A protein surface made of strand, loop and helix poses a mixed chemical problem. Its greasy side chains, charged groups and backbone amides lie close together, and a binder has to cover the first without stripping the others of water and leaving them unpaired. The target here is a DUF5659 domain-containing protein from Clostridium, and the binder is a nanobody.

Target: MTLNIFDNDVACLLLSSNINSLEFEIVKSDDNIVFFKFELDEDCYQDALKLIEKYKVGEVEVNLRKYNFNRKALLKKISRLKNAQ

Starting nanobody: QLQLQESGPGLVKPSETLSLTCTVSGGSISSSNYNWGWIRQPPGKGLEWIGDIYVGIFAKYNPSLENRVTISVDTSKNQFSLKLSSVTAADTAVYYCARSQGLDERSLLNAVRGQGTLVTVSS

Computed backbone of the complex, before any changes:
Amino acid sequence: MTLNIFDNDVACLLLSSNINSLEFEIVKSDDNIVFFKFELDEDCYQDALKLIEKYKVGEVEVNLRKYNFNRKALLKKISRLKNAQ
Amino acid sequence: QLQLQESGPGLVKPSETLSLTCTVSGGSISSSNYNWGWIRQPPGKGLEWIGDIYVGIFAKYNPSLENRVTISVDTSKNQFSLKLSSVTAADTAVYYCARSQGLDERSLLNAVRGQGTLVTVSS
């Protein structure tokens, strides 16, 4: 199941969660838009959607140190991708 | 009141790209409360979810179509679009744009939708 994430906070949330086997790639579109393509099995896909629902209503919980580490790493990867032309 | 209207060519040649636009009035596609997407009904078959998007957050597509489908958004025109590449006669259907509050693909099948537009794939 494919889930394309455009929001950096949501992508970082998924990577910082307890959802196992998160395979993803960072894709740069022709419009210089960067997004995160996750390939998920059915159970992980449903878990990801449930986590996003909690995010929408402000009820999500995440390990702060793990989130901050992943966010810094993710933003560096995005910046390198956008600058590579 | 919210209105969704599909527009685009009713006839598409095999191997070409089907392109449709949904124009939304009476509401904003940028609202954080809703998903926007496309469904279709082939002749003699039930409704099939194509894909949907939560604007600025994510897009998801039917696995059977994901290699050929793109949903895009133009917030300045309050529109969203469908592109389905490499079409065959199997892609002949009535296409609907739709709005839902749920993230489950079944939510889009039970959602507020447009009147639909028939697209025929034919030589």

All the structures and outcomes described here are predicted by a model, and none is measured in an experiment. Numbering runs sequentially along each chain, without an antibody scheme. Changes are always to the binder, and each design is compared with the parent, meaning the best design so far. The first parent is the starting nanobody, which cannot be placed reliably on the target.

Q: What happens with Y54→W and K60→L, both in CDR2?

A: The design ranks worse. One change enlarges an aromatic ring and the other replaces a flexible, charged chain with a branched hydrocarbon. Neither parent nor variant has a dependable pose, so contacts cannot explain the loss.

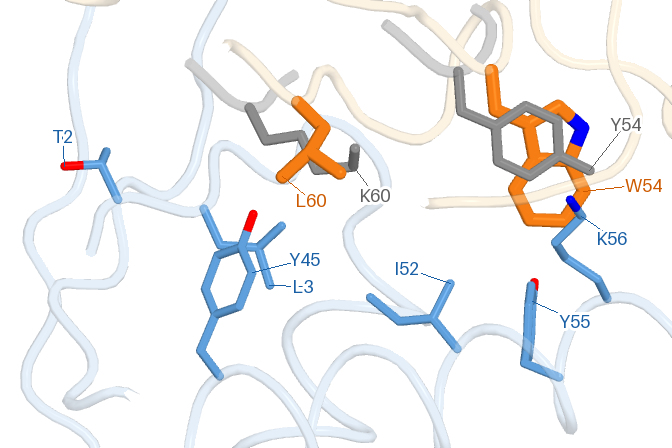
K60→L and Y54→W are shown with target L3, Y45, I52 and K56, with old side chains gray, new ones orange and target residues blue. Throughout, dashed lines are the polar contacts of just the one model drawn; only those that persist from model to model count as bonds in the text.

Q: How does S32→R in CDR1 fare alongside Y61→W in CDR2?

A: It ranks about the same, and the parent stays. R32 grazes target K56, while W61 brushes target T2 and N4. Such glancing contact probably buries too little surface to matter.

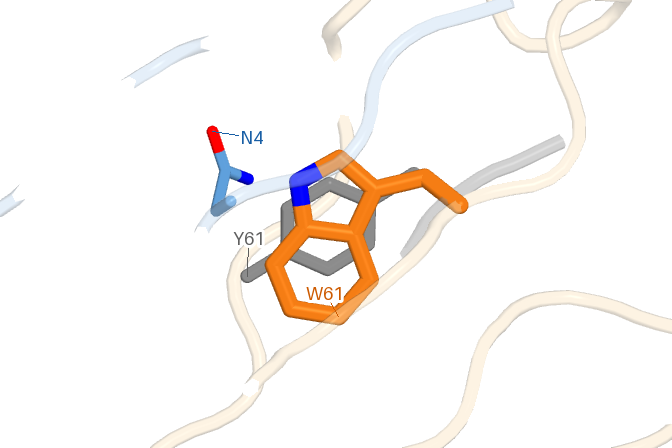
Y61→W is shown with target N4.

Q: What if CDR2 takes two glutamines, F58→Q and K60→Q?

A: The pair ranks worse. Neutral amides replace a hydrophobic ring and a positive charge. Either loss could matter, but the binder's placement remains uncertain.

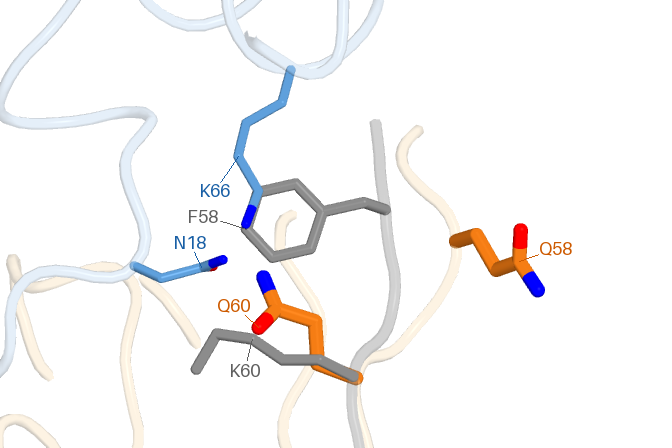
F58→Q and K60→Q appear with target N18 and K66, the old binder laid onto the new pose.

Q: What comes of F58→K in CDR2 with Q101→D in CDR3?

A: This design ranks worse too. Both changes introduce charges, which are costly to bury, though there is no trustworthy pose to show whether they are buried here.

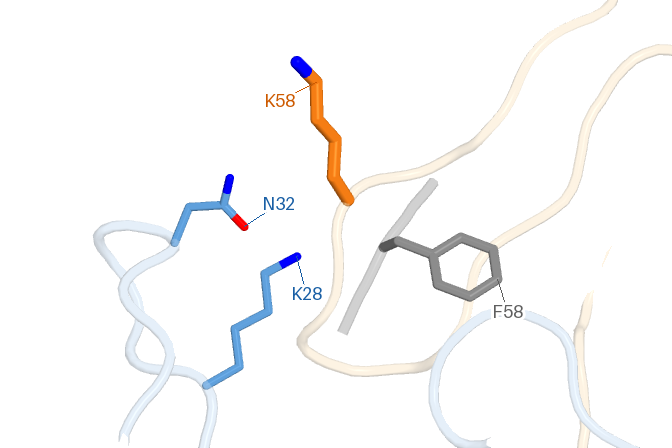
F58→K appears with target K28 and N32, the old binder laid onto the new pose.

Q: How does CDR2 respond to I57→H and K60→Y?

A: The result ranks worse. Rings bearing polar groups replace an aliphatic side chain and a lysine. With neither design settling on the target, the cause stays open.

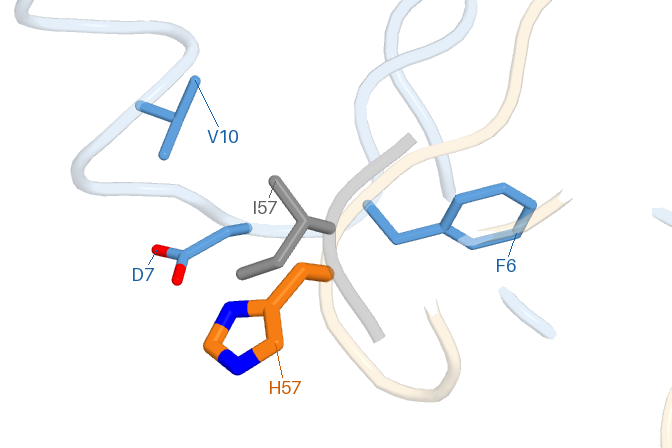
I57→H is shown with target F6, D7 and V10.

Q: What does I57→W do alone?

A: It ranks worse. Tryptophan keeps the position hydrophobic, so its bulk or flat shape may be the trouble, although no reliable contacts confirm this.

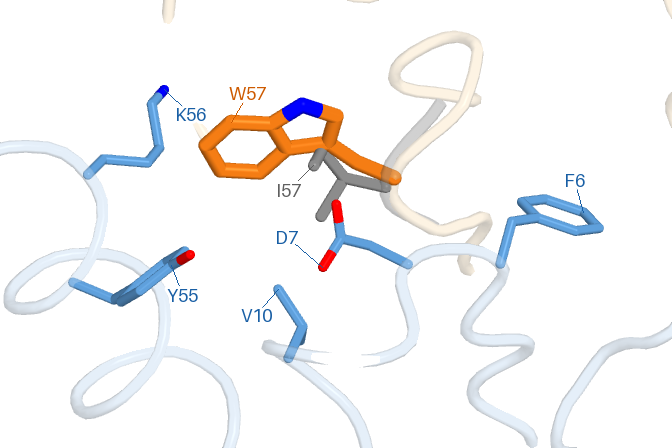
I57→W is shown with target F6, D7, V10, Y55 and K56.

Q: Where do the neighbouring CDR2 changes F58→N and A59→K leave the design?

A: It ranks worse and still lacks a credible pose. Each design that makes position 58 polar has lost ground, which hints that the phenyl ring is useful, but each carries a second change as well.

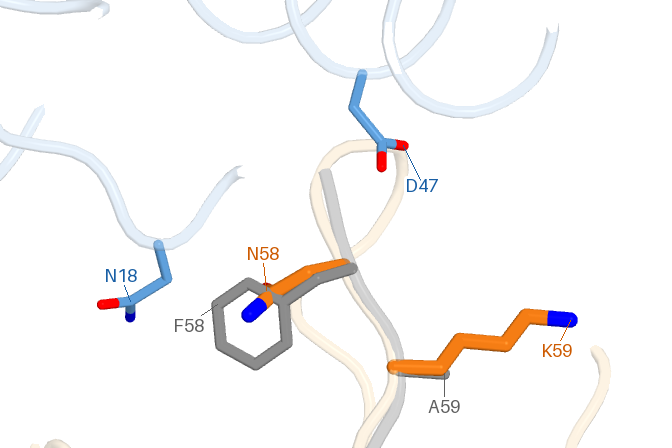
F58→N and A59→K appear with target N18 and D47, the old binder laid onto the new pose.

Q: What about I57→Y with K60→E?

A: The combination ranks worse. It puts another ring at position 57 and reverses the charge at 60. The placement is too uncertain to blame either.

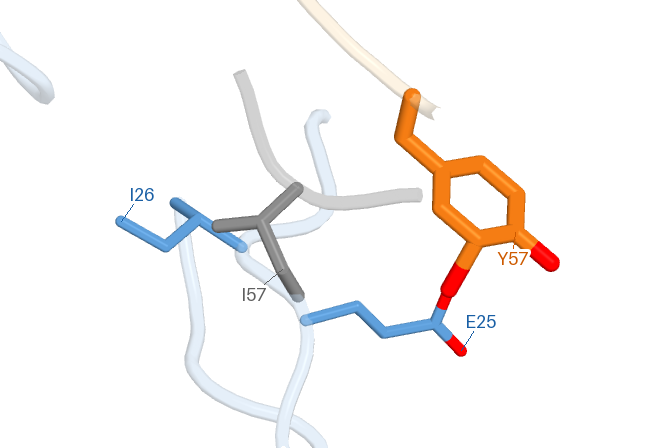
I57→Y appears with target E25 and I26, the old binder laid onto the new pose.

Q: What follows from I53→V in CDR2 and Q101→P in CDR3?

A: The design ranks better and becomes the parent. Where there was no dependable pose, P101 now makes a backbone hydrogen bond to target K56. V53 has no lasting contact with the target. Proline may restrict CDR3 to a useful shape, or the smaller valine may adjust the packing beneath CDR2, and the two effects cannot be separated.

In this pose, binder A59 pairs backbone to backbone with N4 of a target strand. Beside it, binder F58 and K60 rest against hydrophobic residues from that strand and a helix.

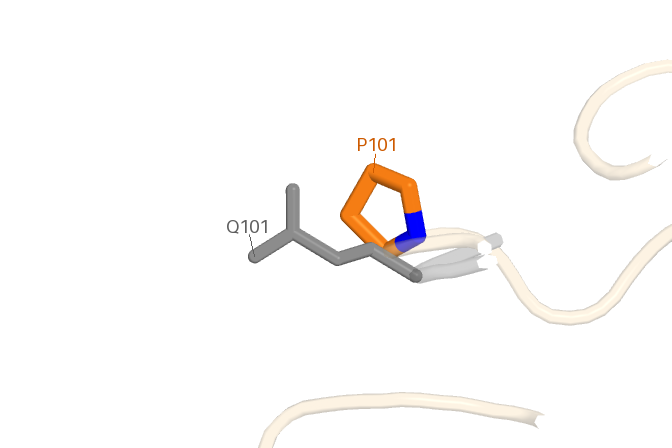
Q101→P is shown with no target residue near enough to draw.

Q: On this parent, what is the effect of the reversal V53→I together with A59→T?

A: The variant ranks worse. In the parent, A59 bonds to the backbone of target N4 and lies against target F6, whereas the variant has no secure pose. V53 makes no steady contact, so any effect of restoring isoleucine is probably indirect. Either change could be responsible.

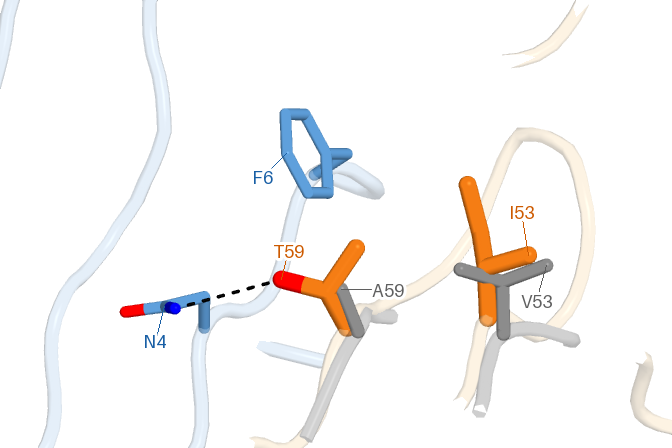
A59→T and V53→I are shown with target N4 and F6.

Q: How do F58→H in CDR2 and D104→Y in CDR3 compare with the parent?

A: They rank far worse. F58 nestles against target L3, I5 and I52, while D104 has no steady partner, and after the changes the pose is unreliable. A smaller, more polar imidazole probably suits that aliphatic patch poorly, though the bulky new tyrosine may contribute.

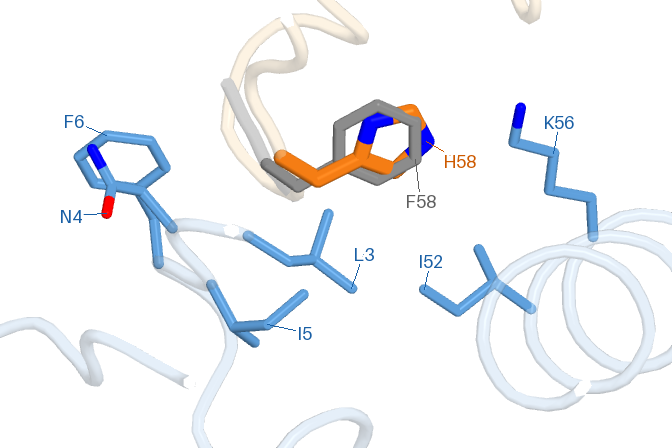
F58→H is shown with target residues including L3, I5 and I52.

Q: What happens when K60→Q is paired with L103→H in CDR3?

A: This pairing ranks far worse. The parent's K60 lies along target L3 and L49, presumably using its methylene chain, and its L103 leans on I52 and E53 of the target helix. The variant cannot be placed with confidence. Both replacements offer less aliphatic surface, which may weaken two parts of the interface at once.

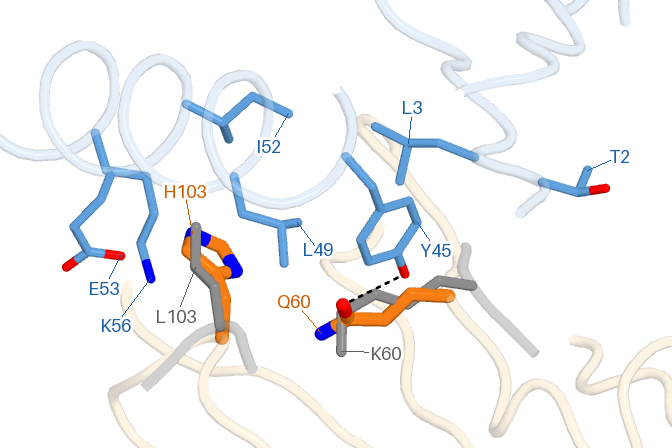
L103→H and K60→Q are shown with target L3, L49, I52 and E53.

Q: And A59→T with L103→P?

A: The design ranks far worse. With its pose in doubt, neither the contacts of position 59 with target N4 and F6 nor those of 103 with the helix can be assigned. Proline lacks leucine's reach and constrains the backbone, so it is a plausible cause, but it is not tested alone.

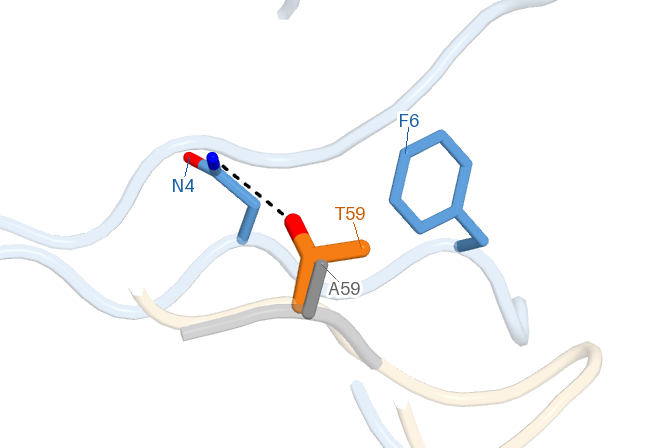
A59→T is drawn beside target N4 and F6.

Q: What results from K60→L and L103→R?

A: Together they rank far worse. The parent's packing against target L3, L49, I52 and E53 gives way to an uncertain placement. On paper, leucine suits the target's two leucines and arginine could pair with its E53. The outcome suggests that matching chemical types is not enough without suitable length and shape.

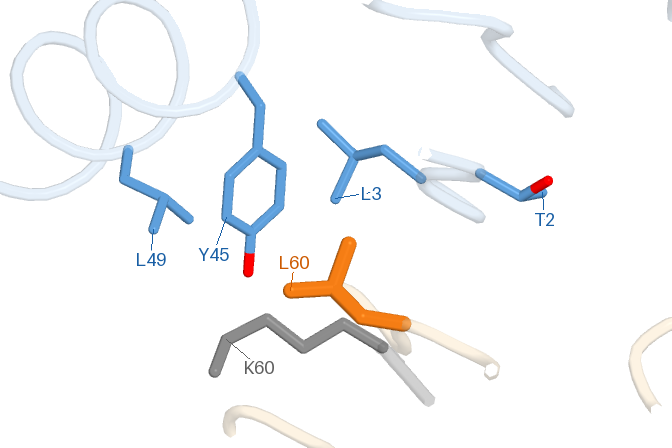
K60→L is shown with target T2, L3, Y45 and L49.

Q: How does A59→T fare with P101→R?

A: It ranks far better, and both changes pass into the new parent. T59 keeps alanine's backbone pairing with target N4 and its contact with target F6, and adds a further hydrogen bond to N4, as its hydroxyl allows. R101 keeps the backbone hydrogen bond to target K56, so that bond does not need proline. Elsewhere, binder framework residue W49 now meets target M1, binder K60 reaches target Y45, and binder L103 gains a backbone hydrogen bond to target E53.

The whole interface appears to seat more closely. Threonine's extra bond is an appealing explanation, but A59→T also occurs in two designs that lose ground. Its value may depend on the accompanying change, and the credit here belongs to the pair.

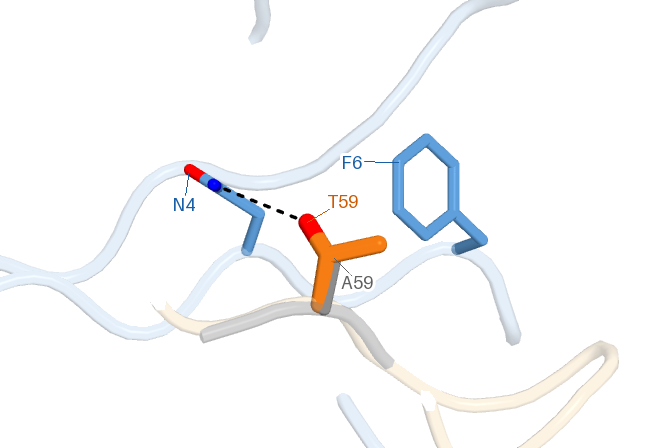
A59→T is shown with target N4 and F6.

Q: What does A111→G in CDR3 do?

A: This single change ranks better and is carried forward. Neither alanine nor glycine has a steady contact with the target, so contacts do not explain the gain. Glycine's backbone freedom may help the loop adopt a favorable shape.

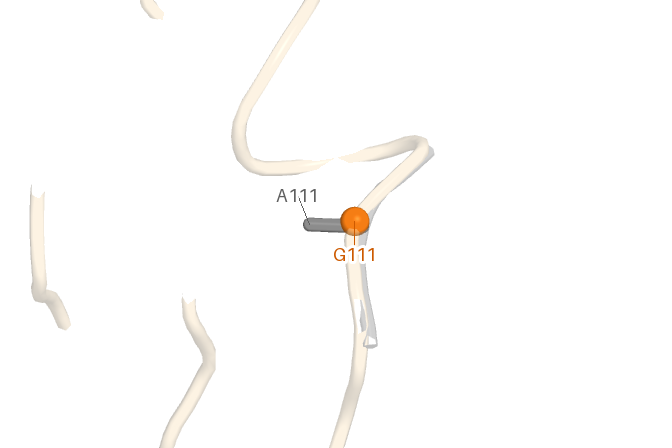
A111→G is shown with no target residue near enough to draw.

Q: What is the effect of K60→F alone?

A: The design ranks far worse. Lysine lies against target L3, Y45 and L49, yet with phenylalanine there is no reliable pose. Those neighbours are largely hydrophobic, but the space may call for a slender, flexible chain whose charged tip can stay in water. A rigid ring offers neither feature.

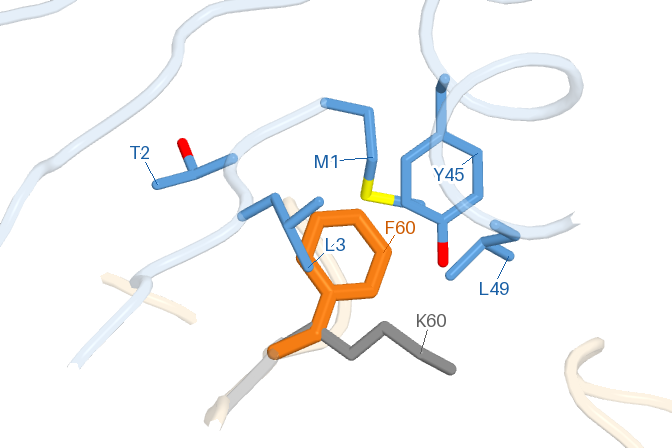
K60→F appears with target L3, Y45 and L49, the variant laid onto the earlier design's pose.

Q: What comes of Y34→H in CDR1 with D104→Q in CDR3?

A: The result ranks far worse. Position 34 only skims target K56 with either side chain. D104 sits near the like charge of target E53, while Q104 hydrogen bonds to target Q46, which looks like a local gain. However, binder W49 loses target M1, binder L103 loses target K56, and binder E105 loses its hydrogen bond to target Y45. These wider losses probably outweigh the new bond, and either change might cause them.

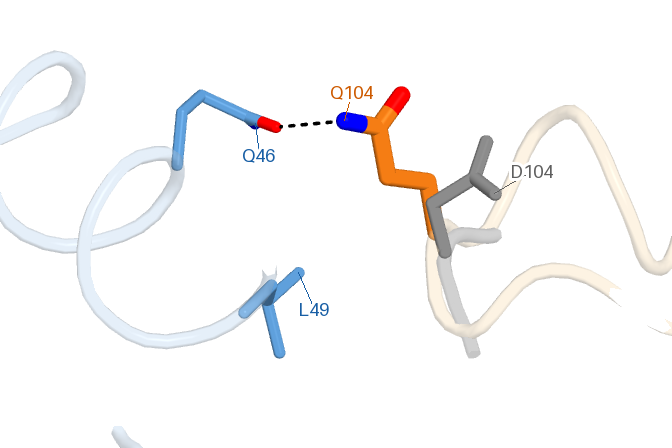
D104→Q is shown with target Q46 and L49.

Q: How do the adjacent CDR3 changes G102→T and L103→H turn out?

A: They rank far worse, so the parent stands. G102 lightly touches target E53 and K56, whereas T102 brushes only E53. H103 retains leucine's packing against target I52 and E53 and the backbone bond to E53, and adds another hydrogen bond to E53, but it gives up target K56.

Binder W49 also parts from target M1 and binder K60 from target L3, while binder D104 is no longer near target E53. A reshaped loop may shift the binder enough to sacrifice packing, despite the extra bond and the eased repulsion.

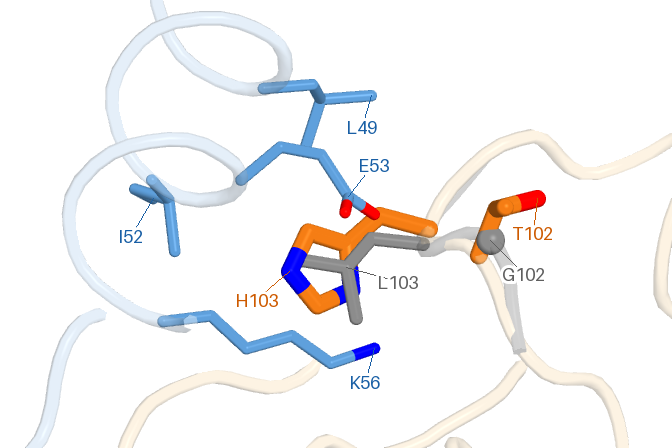
L103→H and G102→T are shown with target L49, I52, E53 and K56.

The best design overall carries I53→V, A59→T, Q101→R and A111→G relative to the start. It ranks far better than the starting nanobody, and its interface is predicted with confidence.

Final nanobody: QLQLQESGPGLVKPSETLSLTCTVSGGSISSSNYNWGWIRQPPGKGLEWIGDVYVGIFTKYNPSLENRVTISVDTSKNQFSLKLSSVTAADTAVYYCARSRGLDERSLLNGVRGQGTLVTVSS

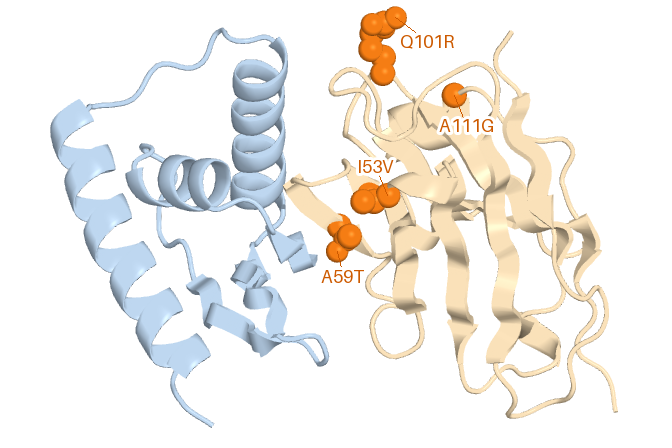
The final complex is shown with the target pale blue, the binder pale orange and the side chains that differ from the start as orange spheres.

The predictions favor a binder that pairs CDR2 with the target's N-terminal backbone and lays CDR3 against the neighbouring helix. In CDR2, I57 bonds to the backbone of target F6 and touches target D7 and V10, while a small hydroxyl-bearing residue, T59, bonds to target N4. The favored side chains around them are a phenyl ring at 58 for target L3, I5 and I52, a tyrosine at 54 for target I52 and K56, and a long, flexible lysine at 60 for target L3, Y45 and L49.

In CDR3, the predictions favor leucine at 103 against target I52, E53 and K56, arginine at 101 with its backbone bond to target K56, and glutamate at 105 bonding to target Y45. Binder N33 also bonds to target K56, and the framework contributes W49 and P63 against target M1 and E66 bonded to target T2. Away from the contacts, glycine is preferred at 111, and valine at 53 is retained without having been tested alone.

The clearest things to avoid are tryptophan at binder position 57 and phenylalanine at 60. Polar replacements at 58, other substitutes for K60 and the replacements tried for L103 are also disfavored, though only in combination with other changes. A new hydrogen bond or a relieved repulsion is not predicted to pay when it comes with lost packing elsewhere on the interface.